Scientist: The target is the SEP domain of the NSFL1 cofactor p47 homolog from Dictyostelium discoideum: VVEVKVTFWNQGFTIDDGPLRKYDNPENKELLDDIQRGIVPRELQKKATTPNGLSVTLINNHNQDYV

The starting binder is a nanobody: EVQLVESGGGLVQPGGSLRLSCAASGRISSSDIMAWYRQAPGKGRELVAGIITAHINLYADSVKGRFTISRDNAKNTLYLQMNSLRPEDTAVYYCAAIRRIDGIGSLFDPSAVDYWGQGTLVTVSS

Predicted structure:
């Protein structure tokens, strides 16, 4: 099972140890809409080799700045 | 329509472990969101962990890596495994159920919760 962590910060979100992605960037709209609806994001599904091989962990840190 | 009954709270020393259970009854399904909130003395309720779908879990940053949420749909029971407990984890822990919301951000506001349990006290103290 592939685990993907999505951390919500004040300015945006990060996927695992990747770069900050801003909330208002339209390139992020599909992913954010999927998360907000409780749907496994299609962008993240690509990380798994099977449909059931993905686990998404959302980390709430929205009141903290990205460092 | 939905009743939530928590158990498993108690007094534990720092570094200890507890496992909380929440038995759900009534009209609840695997598509309903279930979560744990907690309320420390003098503070508001805050989200600790939630199961959004079978593939998506949510944790507060303060508990990530220490707490594990899980759900047994056959038993209609929500669990919270709490490891490496700290004094700041002391709180009344509440089981919560949410039918559907417009977005994940609503879970950070306790007013979005449709059903609450009565709470179980966890005290972490030497």
């Amino acid at each position: 099972v592939v685990e993907v962590k999505v951390t919500f910060w004040n300015q945006g979100f990060t996927i695992d140890d990747g770069p900050l992605r801003k909330y208002d960037n339209p390139e992020n709209k599909e992913l954010l809409d999927d998360i907000q609806r409780g749907i496994v994001p299609r962008e993240l599904q690509k990380k798994a080799t099977t449909p059931n091989g993905l686990s998404v962990t959302l980390i709430n840190n929205h009141n903290q700045d990205y460092v | 329509e939905v009743q939530l009954v928590e158990s498993g709270g108690g007094l534990v020393q720092p570094g200890g472990s507890l496992r909380l259970s929440c038995a759900a009854s009534g009209r609840i399904s695997s598509s309903d969101i279930m979560a744990w909130y907690r309320q420390a003395p003098g503070k508001g309720r805050e989200l600790v962990a939630g199961i959004i779908t079978a593939h998506i879990n949510l944790y507060a940053d303060s508990v990530k890596g220490r707490f594990t949420i899980s759900r047994d749909n056959a038993k209609n029971t929500l669990y919270l495994q709490m490891n490496s407990l700290r004094p700041e984890d002391t709180a009344v822990y509440y089981c919560a159920a949410i039918r559907r919301i417009d977005g994940i951000g609503s879970l950070f506001d306790p007013s979005a919760v449709d059903y609450w349990g009565q709470g179980t006290l966890v005290t972490v103290s030497s």

Where does it sit, numbering each chain sequentially rather than by an antibody scheme?

Colleague: Its CDR2 runs alongside a target strand, pairing backbone to backbone with target Val56, Leu58 and Asn60. Binder Asp61 and Lys64, in the framework, rest on target Ile59, while CDR3 reaches the target's helical Ile35 and Gln36, plus its Asn60 and His62. All structures and effects on binding here are computed predictions, not measurements.

Scientist: The first trial is Thr53Leu+Leu58Tyr, in the binder's CDR2. Thr53 grazes target Gly38, and binder Leu58 lies against target Leu58. Is the variant predicted to outperform the starting design, our baseline?

Colleague: No, it is predicted to underperform badly, so the baseline stays. No reliable pose emerges. The larger side chains may crowd the paired strands, but neither can be blamed individually.

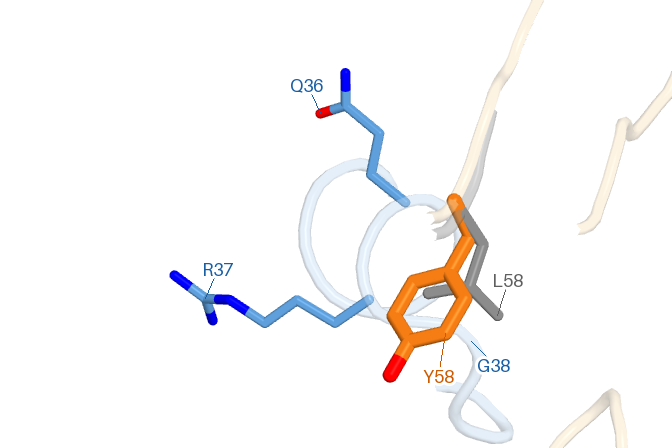
Leu58Tyr with target Gln36, Arg37 and Gly38, showing the old side chain in gray, the new in orange and target residues in blue. Here and below, any dashes link polar atoms that lie close in one sampled model; some don't hold up in repeat predictions, and the text doesn't count them.

Scientist: Binder His55 touches target Val40 and Asn52 and hydrogen-bonds to the backbone of target Leu54 and Val56. Is His55Val expected to improve binding, or is it a liability?

Colleague: Neither; it's predicted to be neutral and isn't kept. Valine retains the contact with target Val40 and the backbone pairing, which suggests that histidine's other contacts are dispensable.

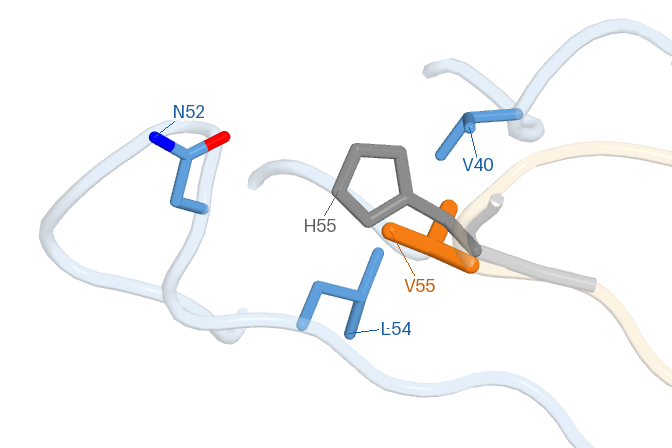
His55Val with target Val40, Asn52 and Leu54.

Scientist: Ile101, in CDR3, has no lasting target contact. True or false: Ile101Leu would outperform the baseline in predicted binding.

Colleague: False, the two are expected to tie, and the baseline stands. Leucine reaches target Gln36, while binder Ile104 trades target Ile35 and Leu58 for Phe8, so gains and losses may cancel.

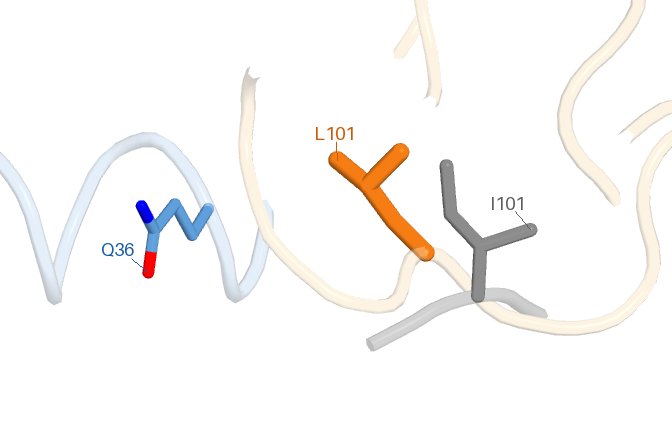
Ile101Leu with target Gln36.

Scientist: Binder Thr53 only brushes target Gly38, and Asn57 pairs with the backbone of target Val56 and Leu58. How does Thr53Ser+Asn57Thr compare with the baseline in predicted affinity?

Colleague: It outperforms it in the prediction and becomes the baseline. Ser53 settles against target Gly38 and hydrogen-bonds to its backbone, while binder Thr57 keeps the pairing. A small serine may fit closer to that loop, and threonine generally favors strands, but their contributions aren't separated.

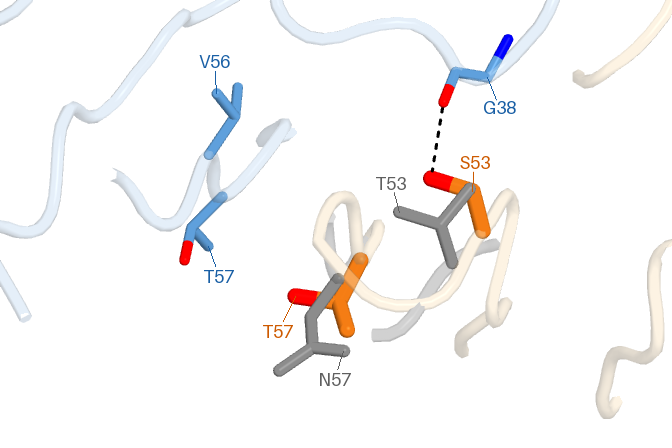
Thr53Ser+Asn57Thr with target Gly38, Val56 and Thr57.

Scientist: Binder Ile56 nestles among target Gly38, Ile39, Val56 and Leu58, and Ile101 now touches target Gln36. Is Ile56Ala+Ile101Leu predicted to outperform the baseline?

Colleague: No, its computed binding is far worse, and it is dropped. It has no dependable placement on the target. Since Ile101Leu alone was neutral earlier, the likely cause is that alanine leaves the hydrophobic patch beneath binder position 56 unfilled.

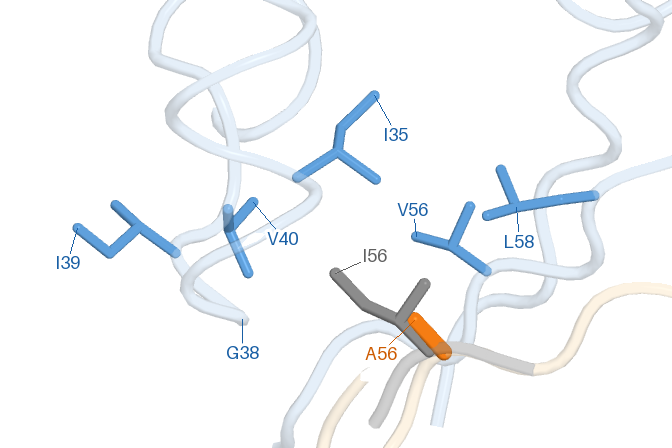
Ile56Ala with target Ile35, Gly38, Ile39, Val40, Val56 and Leu58.

Scientist: Binder His55 contacts target Val40 and Val56, binder Leu58 meets target Leu58, and Ile101 and Gly103 both contact target Gln36. Should we expect His55Arg+Leu58Ala+Ile101Leu+Gly103Ser to improve binding, or to be a liability?

Colleague: It improves predicted binding, and all four replacements enter the baseline. Arg55 keeps histidine's contacts and adds hydrogen bonds to the backbone of target Asn52 and Leu54. Ala58 still touches target Leu58, and Leu101 makes a backbone hydrogen bond to target Gln36, which Ser103 only skims. Binder Lys64 also gains a salt bridge with target Glu3. Arginine's reach and donor groups plausibly suit exposed carbonyls, but no single replacement can take the credit.

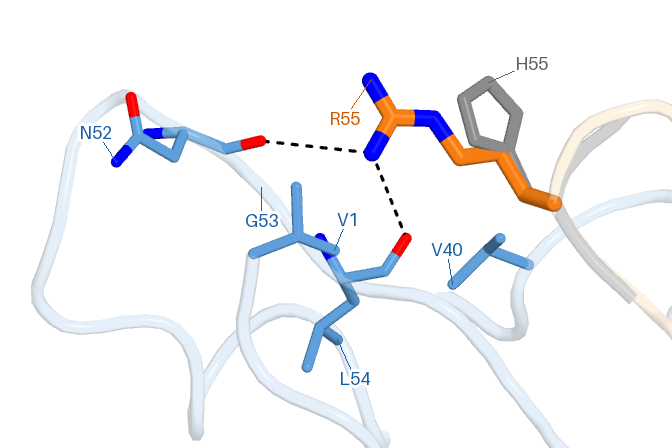
His55Arg with target Val40, Asn52, Gly53 and Leu54.

Scientist: Binder Ala58 rests on target Leu58, while Ala54, Arg99 and Gly105 lack stable contacts. True or false: Ala54Pro+Ala58Ser+Arg99Leu+Gly105Pro would outperform the baseline in predicted binding.

Colleague: False, it is expected to underperform by a wide margin and is set aside. Ser58 hydrogen-bonds to the backbone of target Leu58, and Pro105 meets target Tyr23 and His62. However, binder Tyr59 loses its contact with target Thr57 and its pairing with target Leu58. The rigid prolines may distort the loops, though the other replacements could contribute.

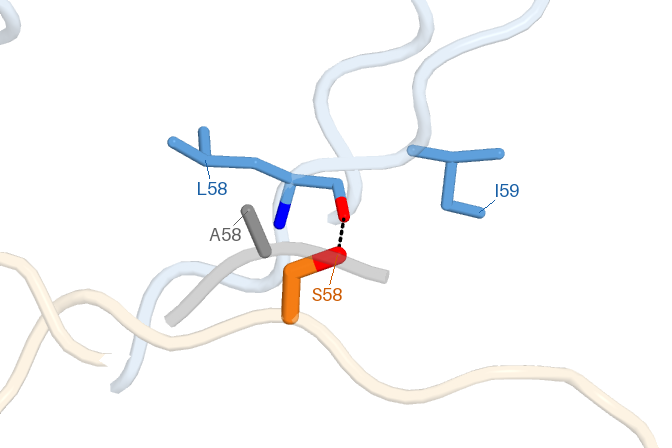
Ala58Ser with target Leu58 and Ile59.

Scientist: Binder Arg55 contacts target Val40, Asn52, Leu54 and Val56, and Asp102 makes a backbone hydrogen bond to target Gln36. How does Arg55Tyr+Asp102Ala compare in modelled affinity?

Colleague: It is predicted to match the baseline closely and isn't adopted. Tyr55 keeps target Val40 and Val56 but loses the bonds to Asn52 and Leu54, while Ala102 preserves its backbone bond. Arginine's extra bonds may be inessential, or offset by new ones from binder Ser103 and Ile104 to target Gln36.

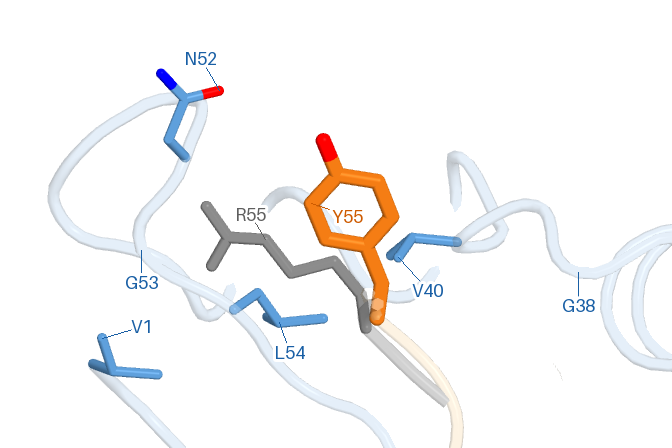
Arg55Tyr with target Val40, Asn52 and Leu54.

Scientist: Binder Ile52 lightly touches target Ile35, Gln36, Gly38 and Leu58; Ala54, Ser106 and Pro110 make no persistent contact. Does Ile52Leu+Ala54Ser+Ser106Gly+Pro110Ala outperform the baseline in computed binding?

Colleague: No, they are predicted to perform alike, so nothing carries forward. Leu52 leans on target Leu58 and the other three stay uninvolved. Binder Ile56 and Ile104 lose touch with target Ile35, perhaps offsetting any gain.

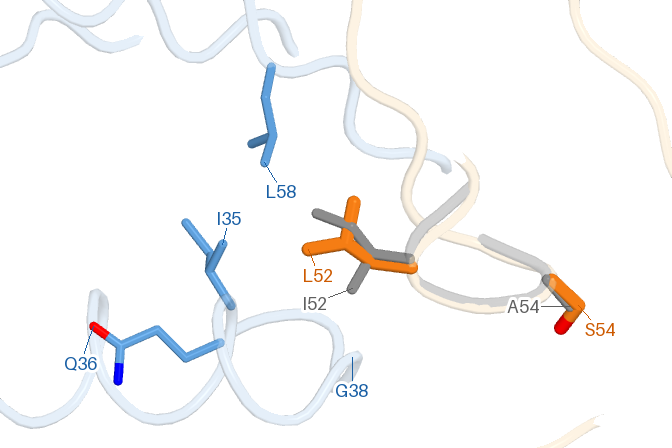
Ile52Leu+Ala54Ser with target Ile35, Gln36, Gly38 and Leu58.

Scientist: Take Pro110Ala alone, at a CDR3 position off the interface. Is it predicted to improve binding, or is it a liability?

Colleague: It improves predicted binding slightly and joins the baseline. Alanine makes no regular contact either, though binder Leu101 now rests against target Gln36. Removing proline might relax the loop, but the contacts offer little explanation.

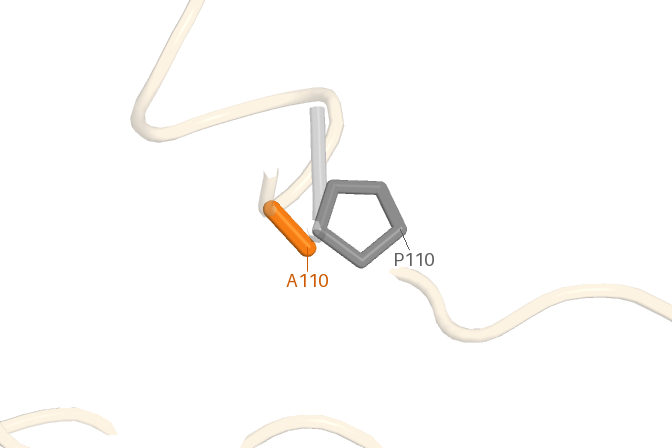
Pro110Ala, with no target residue near enough to draw.

Scientist: Binder Thr57 pairs with target Val56 and Leu58, and Phe108 lies against target Phe8 and Asn60. True or false: Thr57Ile+Phe108Trp would outperform the baseline in modelled binding.

Colleague: False, the prediction is a tie, leaving the baseline unchanged. Ile57 keeps the pairing, as befits a backbone interaction. Trp108 adds target His62, but losses elsewhere, including binder Tyr59 against target Thr57, may balance that.

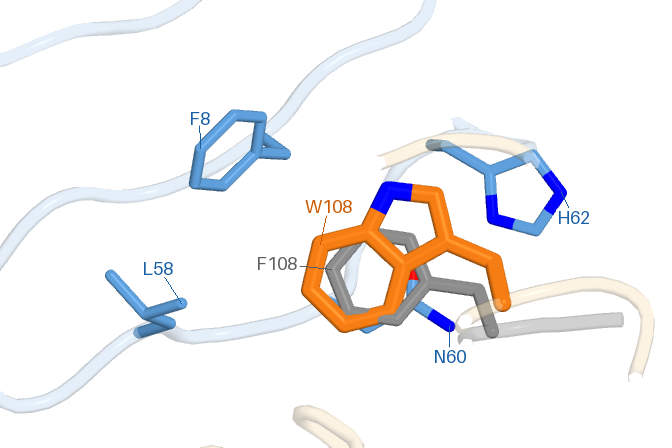
Phe108Trp with target Phe8, Leu58, Asn60 and His62.

Scientist: Binder Arg55 and Thr57 hold the target strand, Asp102 bonds to target Gln36, and Ile104 touches target Phe8, Ile35 and Gln36. How does Arg55Glu+Thr57Leu+Asp102Leu+Ile104Tyr compare in predicted affinity?

Colleague: It is computed to fall far short, and the baseline holds. The nanobody docks differently, with Glu55 on target Tyr23, Leu57 at target Gln36, Leu102 grazing target Val40 and Tyr104 on target Asn52. Glutamate cannot donate hydrogen bonds to carbonyls as arginine does, and tyrosine may be too bulky beside the helix, but neither cause is isolated.

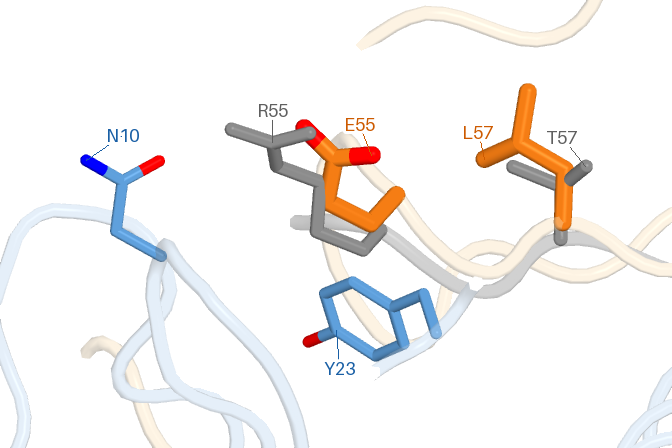
Arg55Glu+Thr57Leu with target Asn10 and Tyr23.

Scientist: Binder Ile56 fits among target Ile35, Gly38, Ile39, Val40, Val56 and Leu58, while Phe108 covers target Phe8 and Asn60. Is Ile56Phe+Phe108Lys expected to outperform the baseline?

Colleague: No, it is predicted to underperform severely and is discarded. The pose is too uncertain to assign contacts. Phenylalanine may overfill the space that isoleucine fits, and lysine puts a charge where an aromatic ring met target Phe8. Either could be responsible.

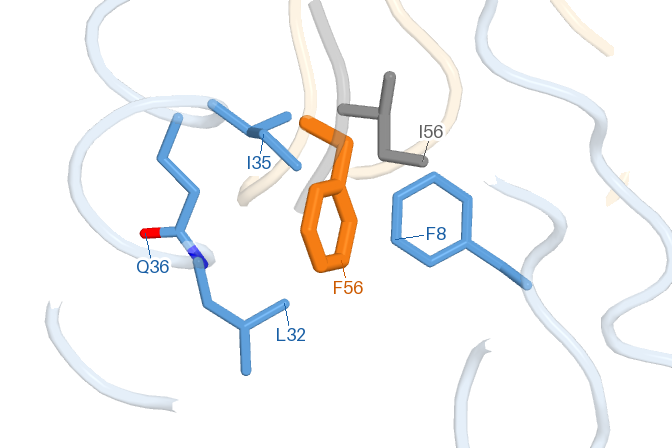
Ile56Phe with target Phe8, Leu32, Ile35 and Gln36.

Scientist: Binder Arg55 bonds to target Asn52, Leu54 and Val56, Ala58 touches target Leu58, and Ala54 and Gly105 have no regular partners. Is Ala54Gly+Arg55Gly+Ala58Val+Gly105Leu a predicted improvement or a liability?

Colleague: It's a large predicted liability and isn't kept. The binder shifts: Gly55 pairs with target Leu54 instead of Val56, and Ser53 lets go of target Gly38. Val58 still meets target Leu58, and Leu105 gains target Phe8 and His62. Adjacent glycines may make CDR2 too flexible to hold its alignment, though all four replacements remain suspects.

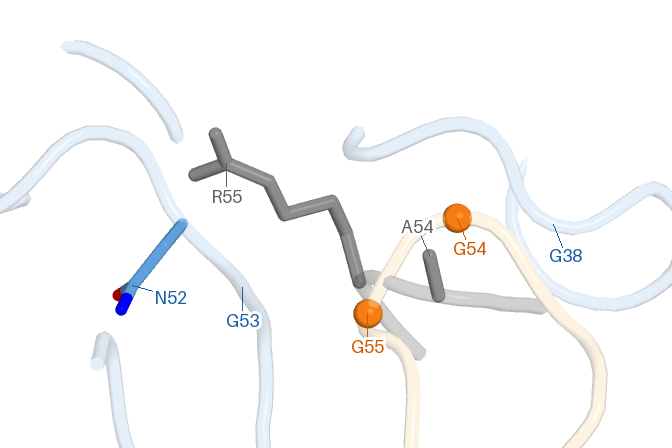
Ala54Gly+Arg55Gly with target Gly38, Asn52 and Gly53.

Scientist: Binder Asp102 has its backbone hydrogen bond to target Gln36. True or false: Asp102Leu alone would outperform the baseline in predicted binding.

Colleague: False, they are expected to tie, so aspartate stays. Leucine makes the same bond, which presumably depends little on the side chain. This replacement alone is therefore unlikely to explain the changed docking in the earlier trial that included it.

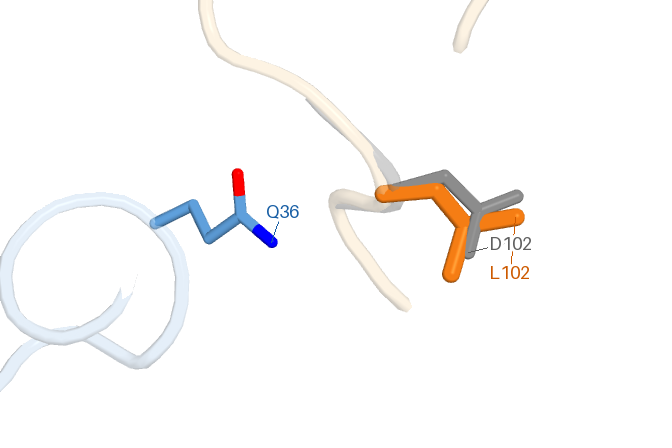
Asp102Leu with target Gln36.

Scientist: Binder Ile104 sits against target Phe8, Ile35 and Gln36. I would like to know how Ile104Leu compares with the baseline in computed affinity.

Colleague: The predictions match closely, and isoleucine remains. Leucine touches the same residues, so this patch seems to accept either shape of medium-sized aliphatic side chain.

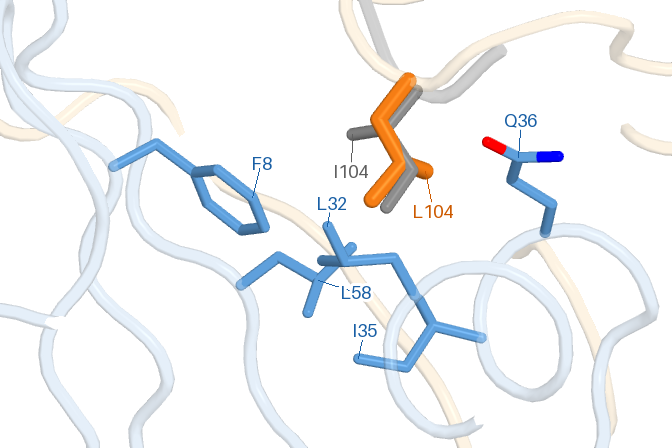
Ile104Leu with target Phe8, Leu32, Ile35, Gln36 and Leu58.

Scientist: Binder Ser53 bonds to target Gly38, Arg55 to target Asn52, Leu54 and Val56, Ser103 skims target Gln36, and Ile104 meets target Phe8, Ile35 and Gln36. Is Ser53His+Arg55Phe+Ser103Leu+Ile104Trp predicted to outperform the baseline?

Colleague: No, its modelled binding is much worse, and the baseline stands. In a shifted pose, His53 bonds to target Arg37 and Gly38, Phe55 meets target Gly38 and Val56, Leu103 touches target Gln36, and Trp104 reaches target Leu32. Binder Ile56 loses target Gly38 and Ile39. The combined bulk may push CDR2 out of its seat.

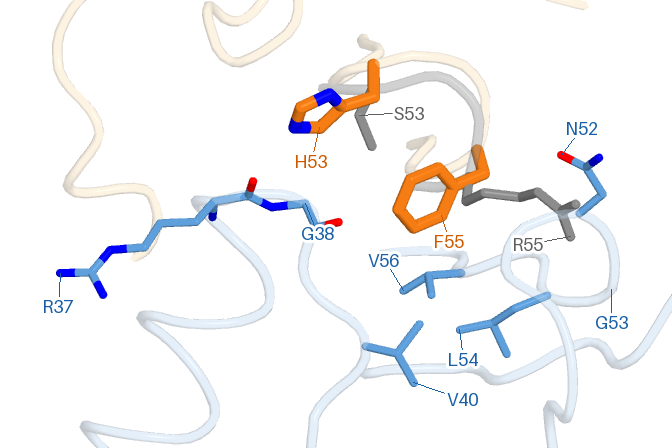
Ser53His+Arg55Phe with target Arg37, Gly38, Val40 and Val56.

Scientist: Arg99, in CDR3, has no sustained target contact. Is Arg99Ser expected to improve binding, or is it a liability?

Colleague: Neither; it's neutral in the prediction and isn't carried forward. Serine also stays clear of the target, and the small contact changes elsewhere appear to even out.

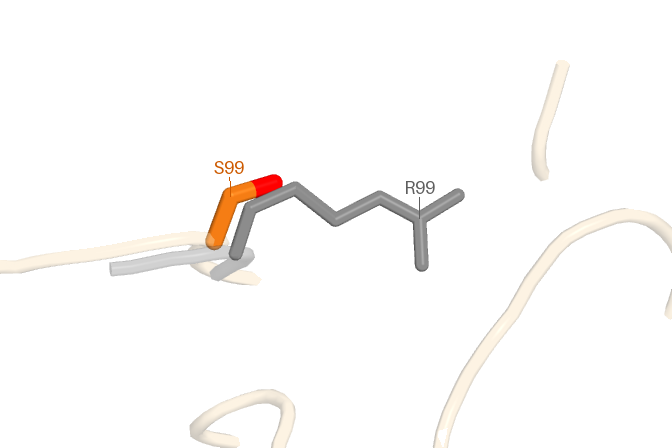
Arg99Ser, with no target residue close enough to show.

Scientist: Which design is best overall?

Colleague: The one carrying Thr53Ser+His55Arg+Asn57Thr+Leu58Ala+Ile101Leu+Gly103Ser+Pro110Ala. Its interface is confidently modelled, and its predicted binding is far better than that of the starting design. Its sequence is: EVQLVESGGGLVQPGGSLRLSCAASGRISSSDIMAWYRQAPGKGRELVAGIISARITAYADSVKGRFTISRDNAKNTLYLQMNSLRPEDTAVYYCAAIRRLDSIGSLFDASAVDYWGQGTLVTVSS

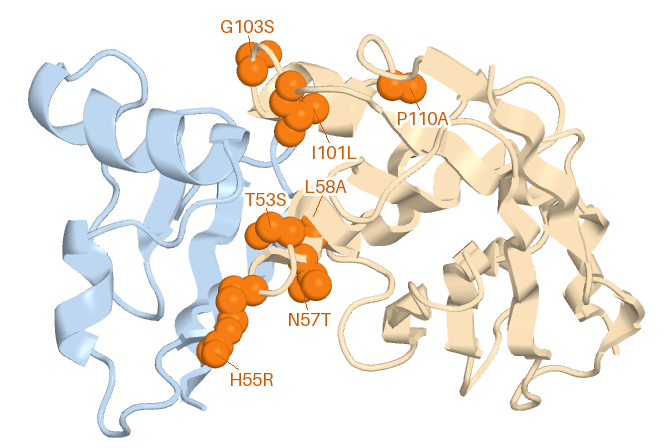
The whole final complex, with the target in pale blue, the binder in pale orange and side chains that differ from the start as orange spheres.

Scientist: What does this target want from a binder?

Colleague: The predictions favor a strand laid along target Val56, Leu58 and Asn60, held by the backbone of binder positions 55, 57, 59 and 61. Isoleucine at binder 56 appears to anchor it in the hydrophobic patch between the target's helix, loop and strand. Around it, the favored combination has a small hydrogen-bonding serine at 53 facing target Gly38, arginine at 55, a beta-branched residue at 57 and alanine at 58. Those arrived in groups, and position 55 also tolerates tyrosine.

In CDR3, the predictions favor isoleucine or leucine at 104 against target Phe8, Ile35 and Gln36, an aromatic ring at 108 over target Phe8 and Asn60, and backbone hydrogen bonding to target Gln36. Alanine at binder 110 helps slightly, while 99 and 102 look permissive.

They disfavor combinations that shrink or enlarge binder 56, put large aromatics at 58 or 104, or bring proline, glycine or a negative charge into the 54–55 stretch, although none of those replacements was tested alone. Extra contacts seem to offer little when they disturb the strand pairing or the fit of binder Ile56.